# Editing a minibinder against a bacterial C4-type zinc ribbon protein

The surface covered by this 63-residue minibinder lay on a bacterial C4-type zinc ribbon domain-containing protein. It combined a helical face, bearing proline, glutamine, histidine and arginine, with a neighbouring loop of hydrophobic and acidic residues. All structures and outcomes here were computed, and none was tested experimentally.

Target sequence: MKIIEQLLKLQELELGPAAKAPATRREITVLRADVPPQVLGHYDRLVARGKKAVALVRRSVCSGCQMQLPSGLYAKLLRDDDICLCENCARYLKVAPAETVVASLVSAETPKRATRRRRPAPVAEAVAA

Starting binder: PSRRELYRMLRRFLYDLFYKYGFKRYEMSRRVAFEMFEAFLDQNGIEYSEDEIREVVDEVMSQ

Structure prediction before any mutation:
Amino acid sequence: MKIIEQLLKLQELELGPAAKAPATRREITVLRADVPPQVLGHYDRLVARGKKAVALVRRSVCSGCQMQLPSGLYAKLLRDDDICLCENCARYLKVAPAETVVASLVSAETPKRATRRRRPAPVAEAVAA
Amino acid sequence: PSRRELYRMLRRFLYDLFYKYGFKRYEMSRRVAFEMFEAFLDQNGIEYSEDEIREVVDEVMSQ
């Protein structure tokens, strides 16, 4: 398992609703043993400050601080070759799971007032529009 | 720990990041390196002066 995936899983467990459950705490202990101490310290410091330590990246934007990443860094994240940090907020970066071209294609529609009047409605009635 | 010990610890710390864990040297700013190292020292209960760590980071990363 890659370091970034270990950190994301650890974050989900430690910040999730079952964080204090004995089974969850045992899983946390196992995961923390596998994370390099040089990486884990910074993760813990971010979490201690009330921040998510892993930020998802969508369309080259860090979800932690909302800053656009340099295009070279984003390209490296897409190749999944290296572990990277945001230079603005210092969070660990992961491209959103299945960052879908579909979301991009939807946003490419350009009617200036397209949909908002009709789609603020709750998802419950998506079929009838 | 002495300044000399902190210098060696930081060099070892960065070596592990760059050669064992896949971080890229030119992508890591001095600020991020300082924050990661400071957090590592805190996690291990190692006392330090913030000014001294900043000086050590500046020295190592200027190379």

Every edit was made in the binder, and each variant was compared with the reference, the best design up to that point.

## Phe23Ile, Ala39Glu and Phe40Leu

Together, Phe23Ile, Ala39Glu and Phe40Leu were predicted to weaken binding greatly. Phe23, in a binder loop, had rested against target Val39, Ile83, Leu85 and Tyr92. On the binder's second helix, Ala39 had met target Gly41, His42 and Arg45, while Phe40 covered target Pro37 and Gln38. The variant could not be placed reliably, leaving its contacts unknown.

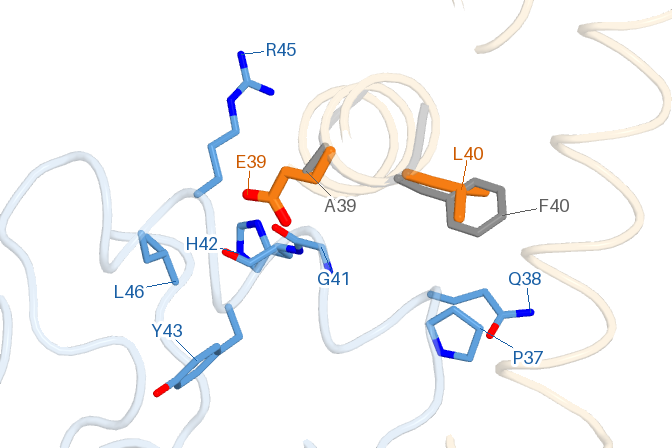
Ala39Glu and Phe40Leu laid onto the earlier pose near target Pro37, Gln38, His42 and Arg45, with old side chains gray, new ones orange and target residues blue. The close-ups each come from a single predicted structure, whose polar contacts are dashed; only those that persist from model to model count as bonds in the text.

## Ala39Ser and Asp42Glu

Once Ala39Ser and Asp42Glu were made, the modelled interaction was badly undermined. Ser39 hydrogen-bonded to target His42, and Glu42 formed a salt bridge with target Arg45, which Asp42 had only grazed. Elsewhere, binder Phe23 lost target Leu85 and Tyr92, and binder Tyr21 lost target Ile3. The new polar contacts apparently did not compensate for the lost packing.

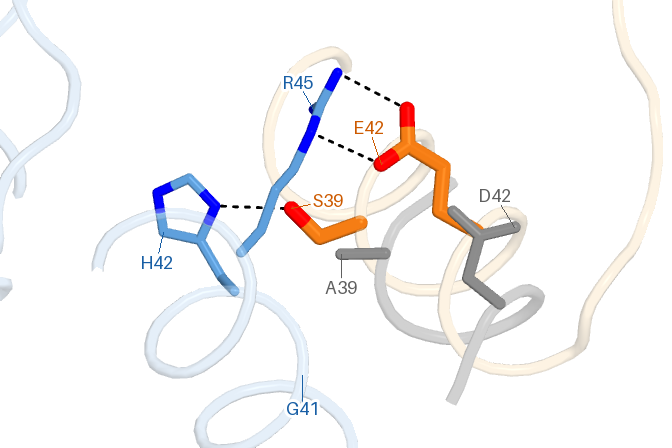
Ala39Ser and Asp42Glu beside target Gly41, His42 and Arg45.

## Gln43Thr

The computed outcome for Gln43Thr was flat. Gln43, on the second helix, had leaned on target Gly41, which the shorter threonine scarcely reached. That contact probably contributed little.

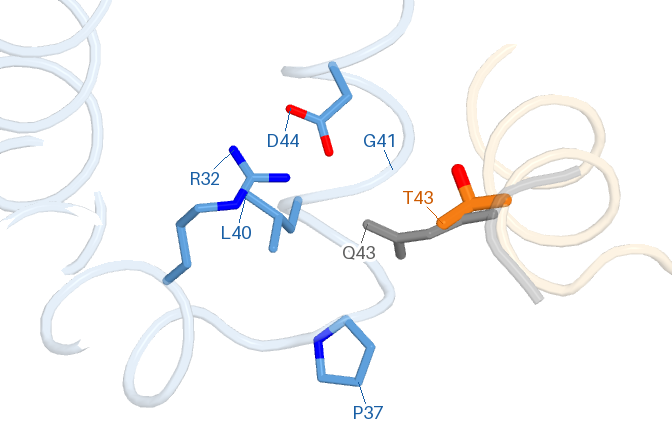
Gln43Thr near target Pro37, Leu40 and Gly41.

## Val32Thr

Val32Thr had far lower predicted affinity than the reference. This second-helix position still touched target Leu85, but binder Phe23 again lost target Leu85 and Tyr92. Threonine has valine's shape with a hydroxyl replacing a methyl, so polarity beside the leucine was a plausible cause.

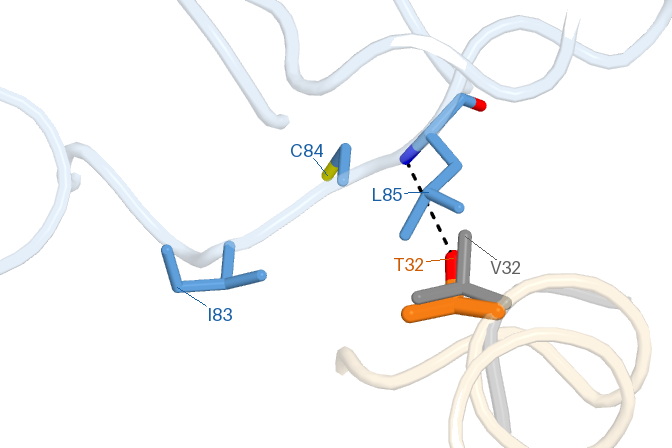
Val32Thr beside target Ile83, Cys84 and Leu85, with the old binder laid onto the new pose.

## Phe40Leu

With Phe40Leu alone, the modelled interaction lost much of its strength, and no dependable pose emerged. Leucine kept the hydrophobicity but lacked the flat ring that had covered target Pro37 and Gln38, suggesting that shape mattered. This edit could have sufficed to spoil the first variant.

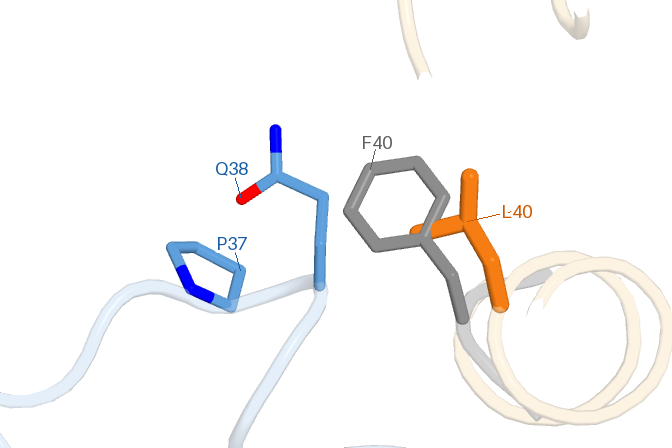
Phe40Leu beside target Pro37 and Gln38.

## Asp16Glu and Asp42Glu

Asp16Glu with Asp42Glu was predicted to leave binding about unchanged. Glu16, on the first helix, kept the hydrogen bond to target Gln38, and Glu42 again paired with target Arg45. Since Glu42 was tolerated here, Ala39Ser became the likelier source of the earlier loss.

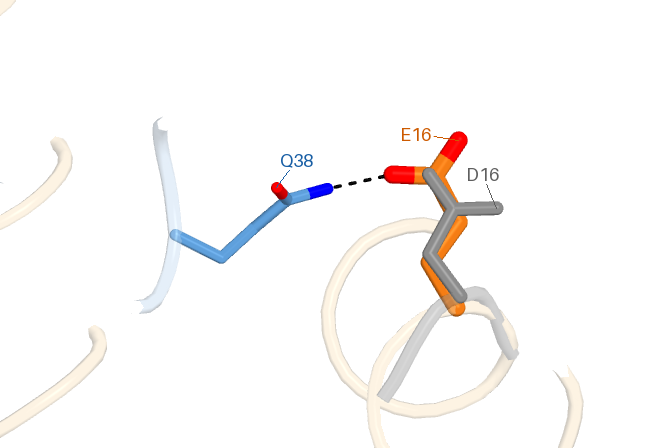
Asp16Glu beside target Gln38.

## Tyr21Trp

After Tyr21Trp, the computed interaction was much weaker. Tyr21, on the first helix, had contacted target Ile3 and Pro36, whereas tryptophan lay against Pro36 and Pro37. Binder Phe23 lost target Leu85 and Tyr92, and binder Tyr26 lost its hydrogen bond to target Lys76. The bulkier ring may have unseated the adjoining loop.

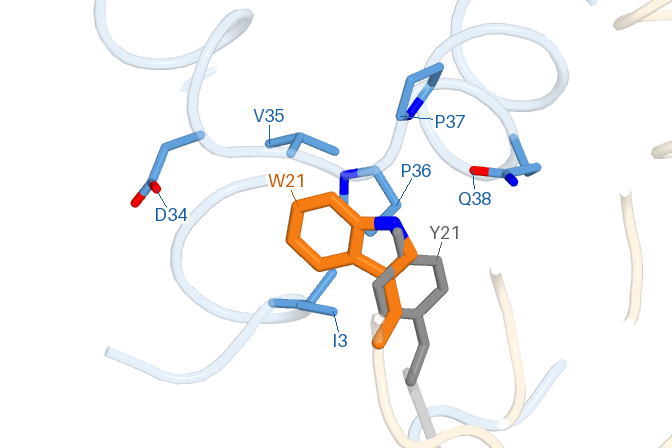
Tyr21Trp near target Ile3, Pro36 and Pro37.

## Gln43Tyr

The computed outcome for Gln43Tyr was positive for binding. Glutamine had reached only target Gly41, but tyrosine spread across Pro37, Leu40 and Gly41. Glycine leaves a helix surface open, and a broad ring probably covered it better than glutamine or threonine could. Binder Ser29 and Val32 also gained contacts with target Glu87. This variant became the reference.

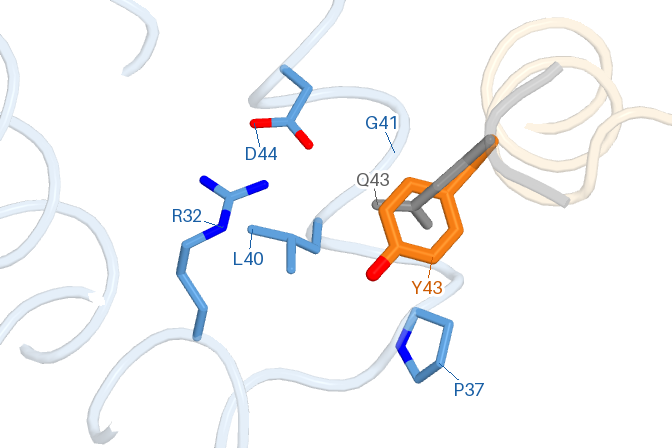
Gln43Tyr beside target Pro37, Leu40 and Gly41.

## Val32Phe and Tyr43Ser

Predicted affinity was far lower with Val32Phe and Tyr43Ser. Ser43 gave up target Pro37 and Leu40 and only brushed Gly41. Phe32 kept target Leu85 but not Glu87, while binder Phe23 lost target Leu85 and Tyr92. Crowding at 32 and lost coverage at 43 could both have contributed.

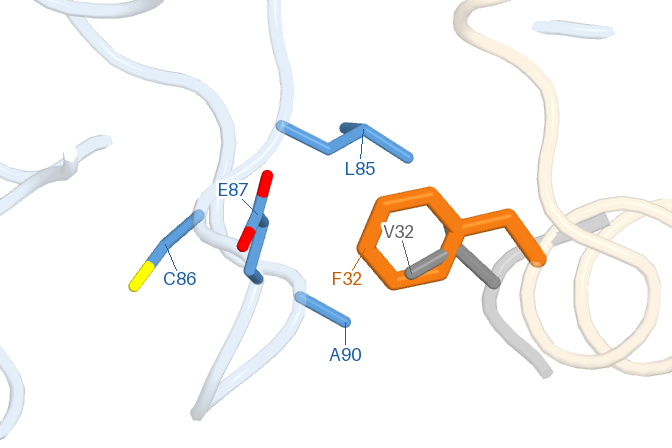
Val32Phe near target Leu85, Glu87 and Ala90.

## Phe13Ala

The Phe13Ala variant lost considerable strength in the prediction and had no trustworthy pose. Phe13, on the first helix, had lain against target Gln38. Its ring may also have supported the binder's own fold, though the contacts could not settle this.

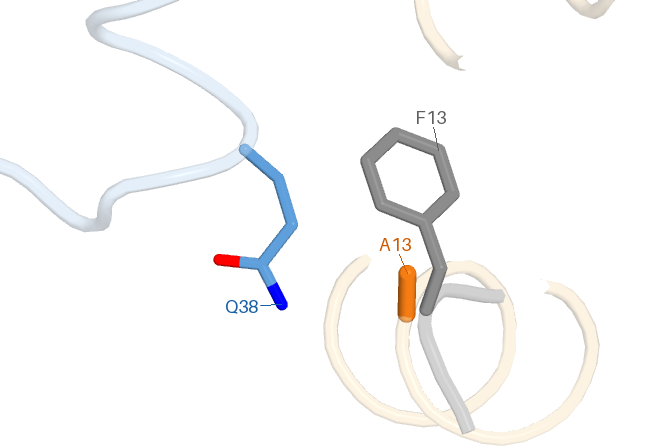
Phe13Ala near target Gln38.

## Phe23Trp and Glu27Arg

Phe23Trp with Glu27Arg was predicted to weaken binding sharply. Glu27, in the binder loop, had formed a salt bridge with target Lys76 while sitting near the like-charged target Asp82. Arginine might have repelled the lysine, or tryptophan overfilled the hydrophobic site, but without a credible pose neither explanation could be checked.

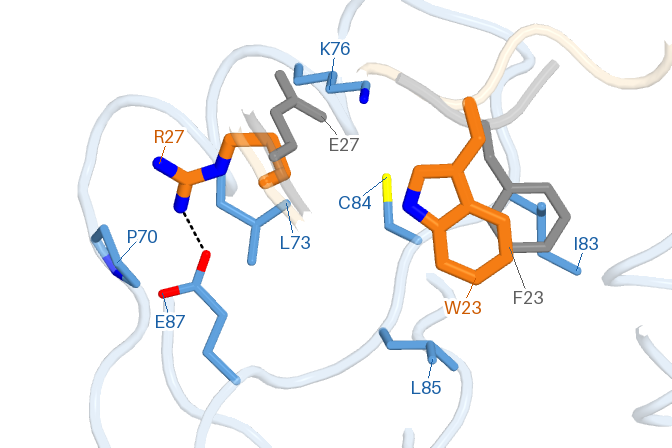
Phe23Trp and Glu27Arg near target Lys76, Ile83 and Leu85.

## Lys24Ser and Glu27Ser

Once Lys24Ser and Glu27Ser were made, the modelled interaction was strengthened. The loop surrendered its salt bridges to target Asp82 and Lys76. Instead, Ser24 and binder Gly22 made backbone-to-backbone hydrogen bonds with target Ile83. Ser27 bonded to the backbone of target Leu85 and nestled against Leu73 and Cys84, while binder Tyr26 reached target Gly72 and Leu73.

Smaller side chains apparently let the two backbones approach, outweighing the lost salt bridges and the loss of binder Ser29 and Val32 contacts with target Glu87. Both edits were carried forward, with the credit undivided.

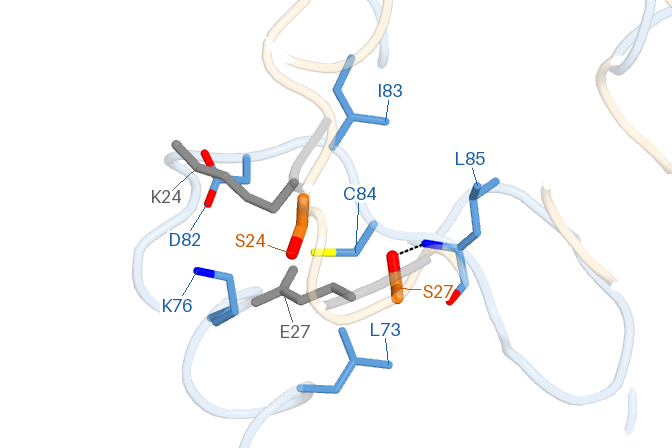
Lys24Ser and Glu27Ser near target Lys76, Asp82, Ile83 and Leu85.

## Phe40Tyr and Glu59Arg

Phe40Tyr with Glu59Arg gave a computed outcome level with the reference. Tyr40 still covered target Pro37 and Gln38, consistent with a preference for an aromatic ring. Position 59, on the third helix, made no lasting target contact with either side chain.

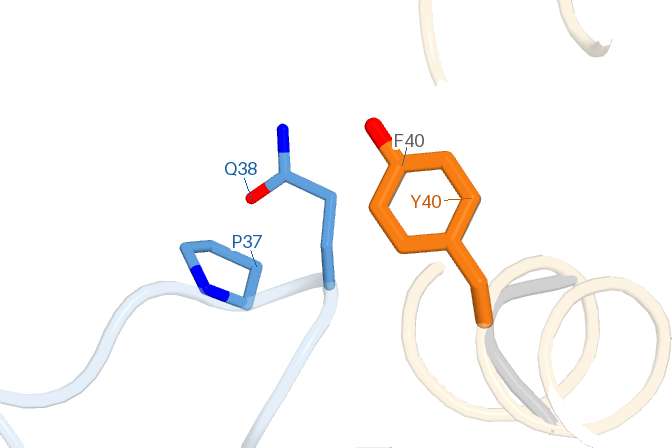
Phe40Tyr beside target Pro37 and Gln38.

## Phe23Val, Val32Ile and Glu38Ser

Predicted affinity was higher with Phe23Val, Val32Ile and Glu38Ser. Val23 retained only target Ile83, and Ile32 stayed on target Leu85. On the second helix, Ser38 replaced a salt bridge to target Arg45 with side-chain and backbone hydrogen bonds, and binder Glu35 gained a salt bridge and a backbone bond to that arginine. Binder Asp16 lost its bond to target Gln38.

The closer engagement of Arg45 may have helped, although no edit was isolated. Phe23's wider contacts, lost in several weaker variants, proved dispensable in this setting. All three edits entered the reference.

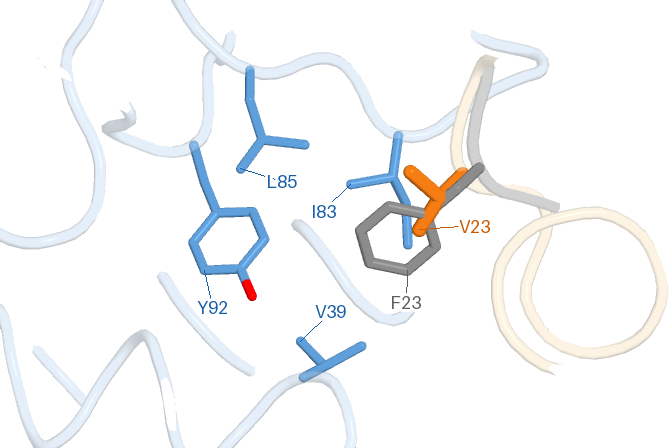
Phe23Val near target Val39, Ile83, Leu85 and Tyr92.

## Ser27Gln

The Ser27Gln variant kept roughly the reference's predicted strength. Glutamine exchanged serine's hydrogen bond and packing at target Leu85 for contact with target Glu87, and binder Ile32 likewise moved from Leu85 to Glu87. Serine's bond therefore seemed replaceable, but the reference stood.

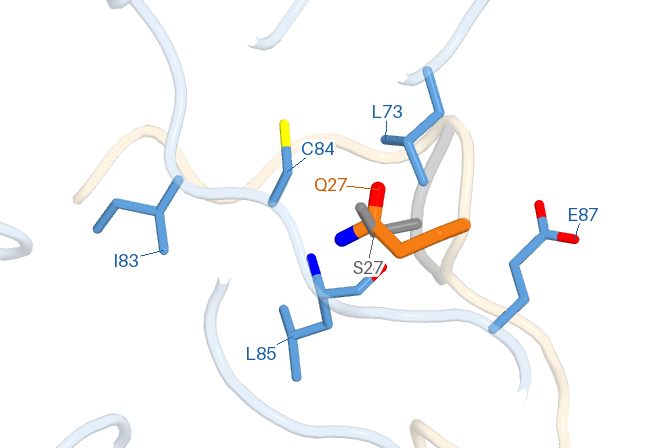
Ser27Gln near target Leu85 and Glu87.

## Ala39His and Phe40Asp

Ala39His with Phe40Asp was predicted to weaken binding severely. His39 hydrogen-bonded to target His42 and Arg49 but left Gly41, and Asp40 lost target Pro37. Binder Glu35 also lost its backbone bond to target Arg45 and its salt bridge to Arg49. Removing the ring at 40 fitted the earlier pattern, though histidine's bulk may have added to the damage.

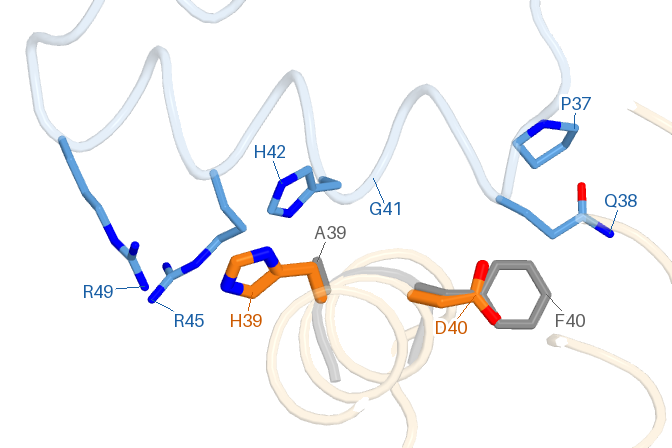
Ala39His and Phe40Asp near target Pro37, Gln38, His42, Arg45 and Arg49.

## The final design and the target's preferences

The best design carried Phe23Val, Lys24Ser, Glu27Ser, Val32Ile, Glu38Ser and Gln43Tyr. It was predicted to bind far better than the start, with a confidently modelled interface.

Final binder: PSRRELYRMLRRFLYDLFYKYGVSRYSMSRRIAFEMFSAFLDYNGIEYSEDEIREVVDEVMSQ

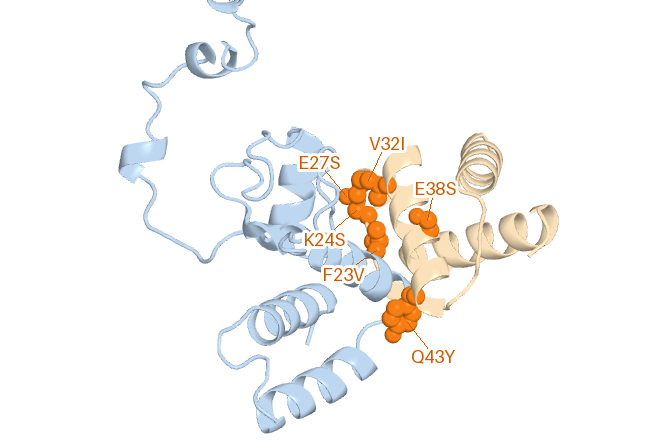
The final complex, with the target pale blue, the binder pale orange and side chains that differ from the start as orange spheres.

Around target Pro36, Pro37, Gln38 and Gly41, the predictions favored aromatic binder residues: phenylalanine at 13, tyrosine at 21 and 43, and either at 40. Alanine at binder 39 appeared to suit the close approach to the target helix. Nearby, target Arg45 was held by binder Glu35, Ser38, Asp42 and Tyr48, a mix of acids and hydroxyls.

Along target Ile83 and Leu85, the predictions favored backbone hydrogen bonding from a binder loop with glycine at 22, serine at 24 and an uncharged polar residue at 27. Valine at 23 and isoleucine at 32 supplied modest hydrophobic packing, though these loop and packing choices arrived in combinations.

The predictions argued against removing the rings at binder 13 or 40, tryptophan at 21 and threonine at 32. With less certainty, because other edits accompanied them, they also disfavored tryptophan at 23, arginine at 27, phenylalanine at 32 and anything larger than alanine at 39. Extra salt bridges alone were a poor guide to predicted binding.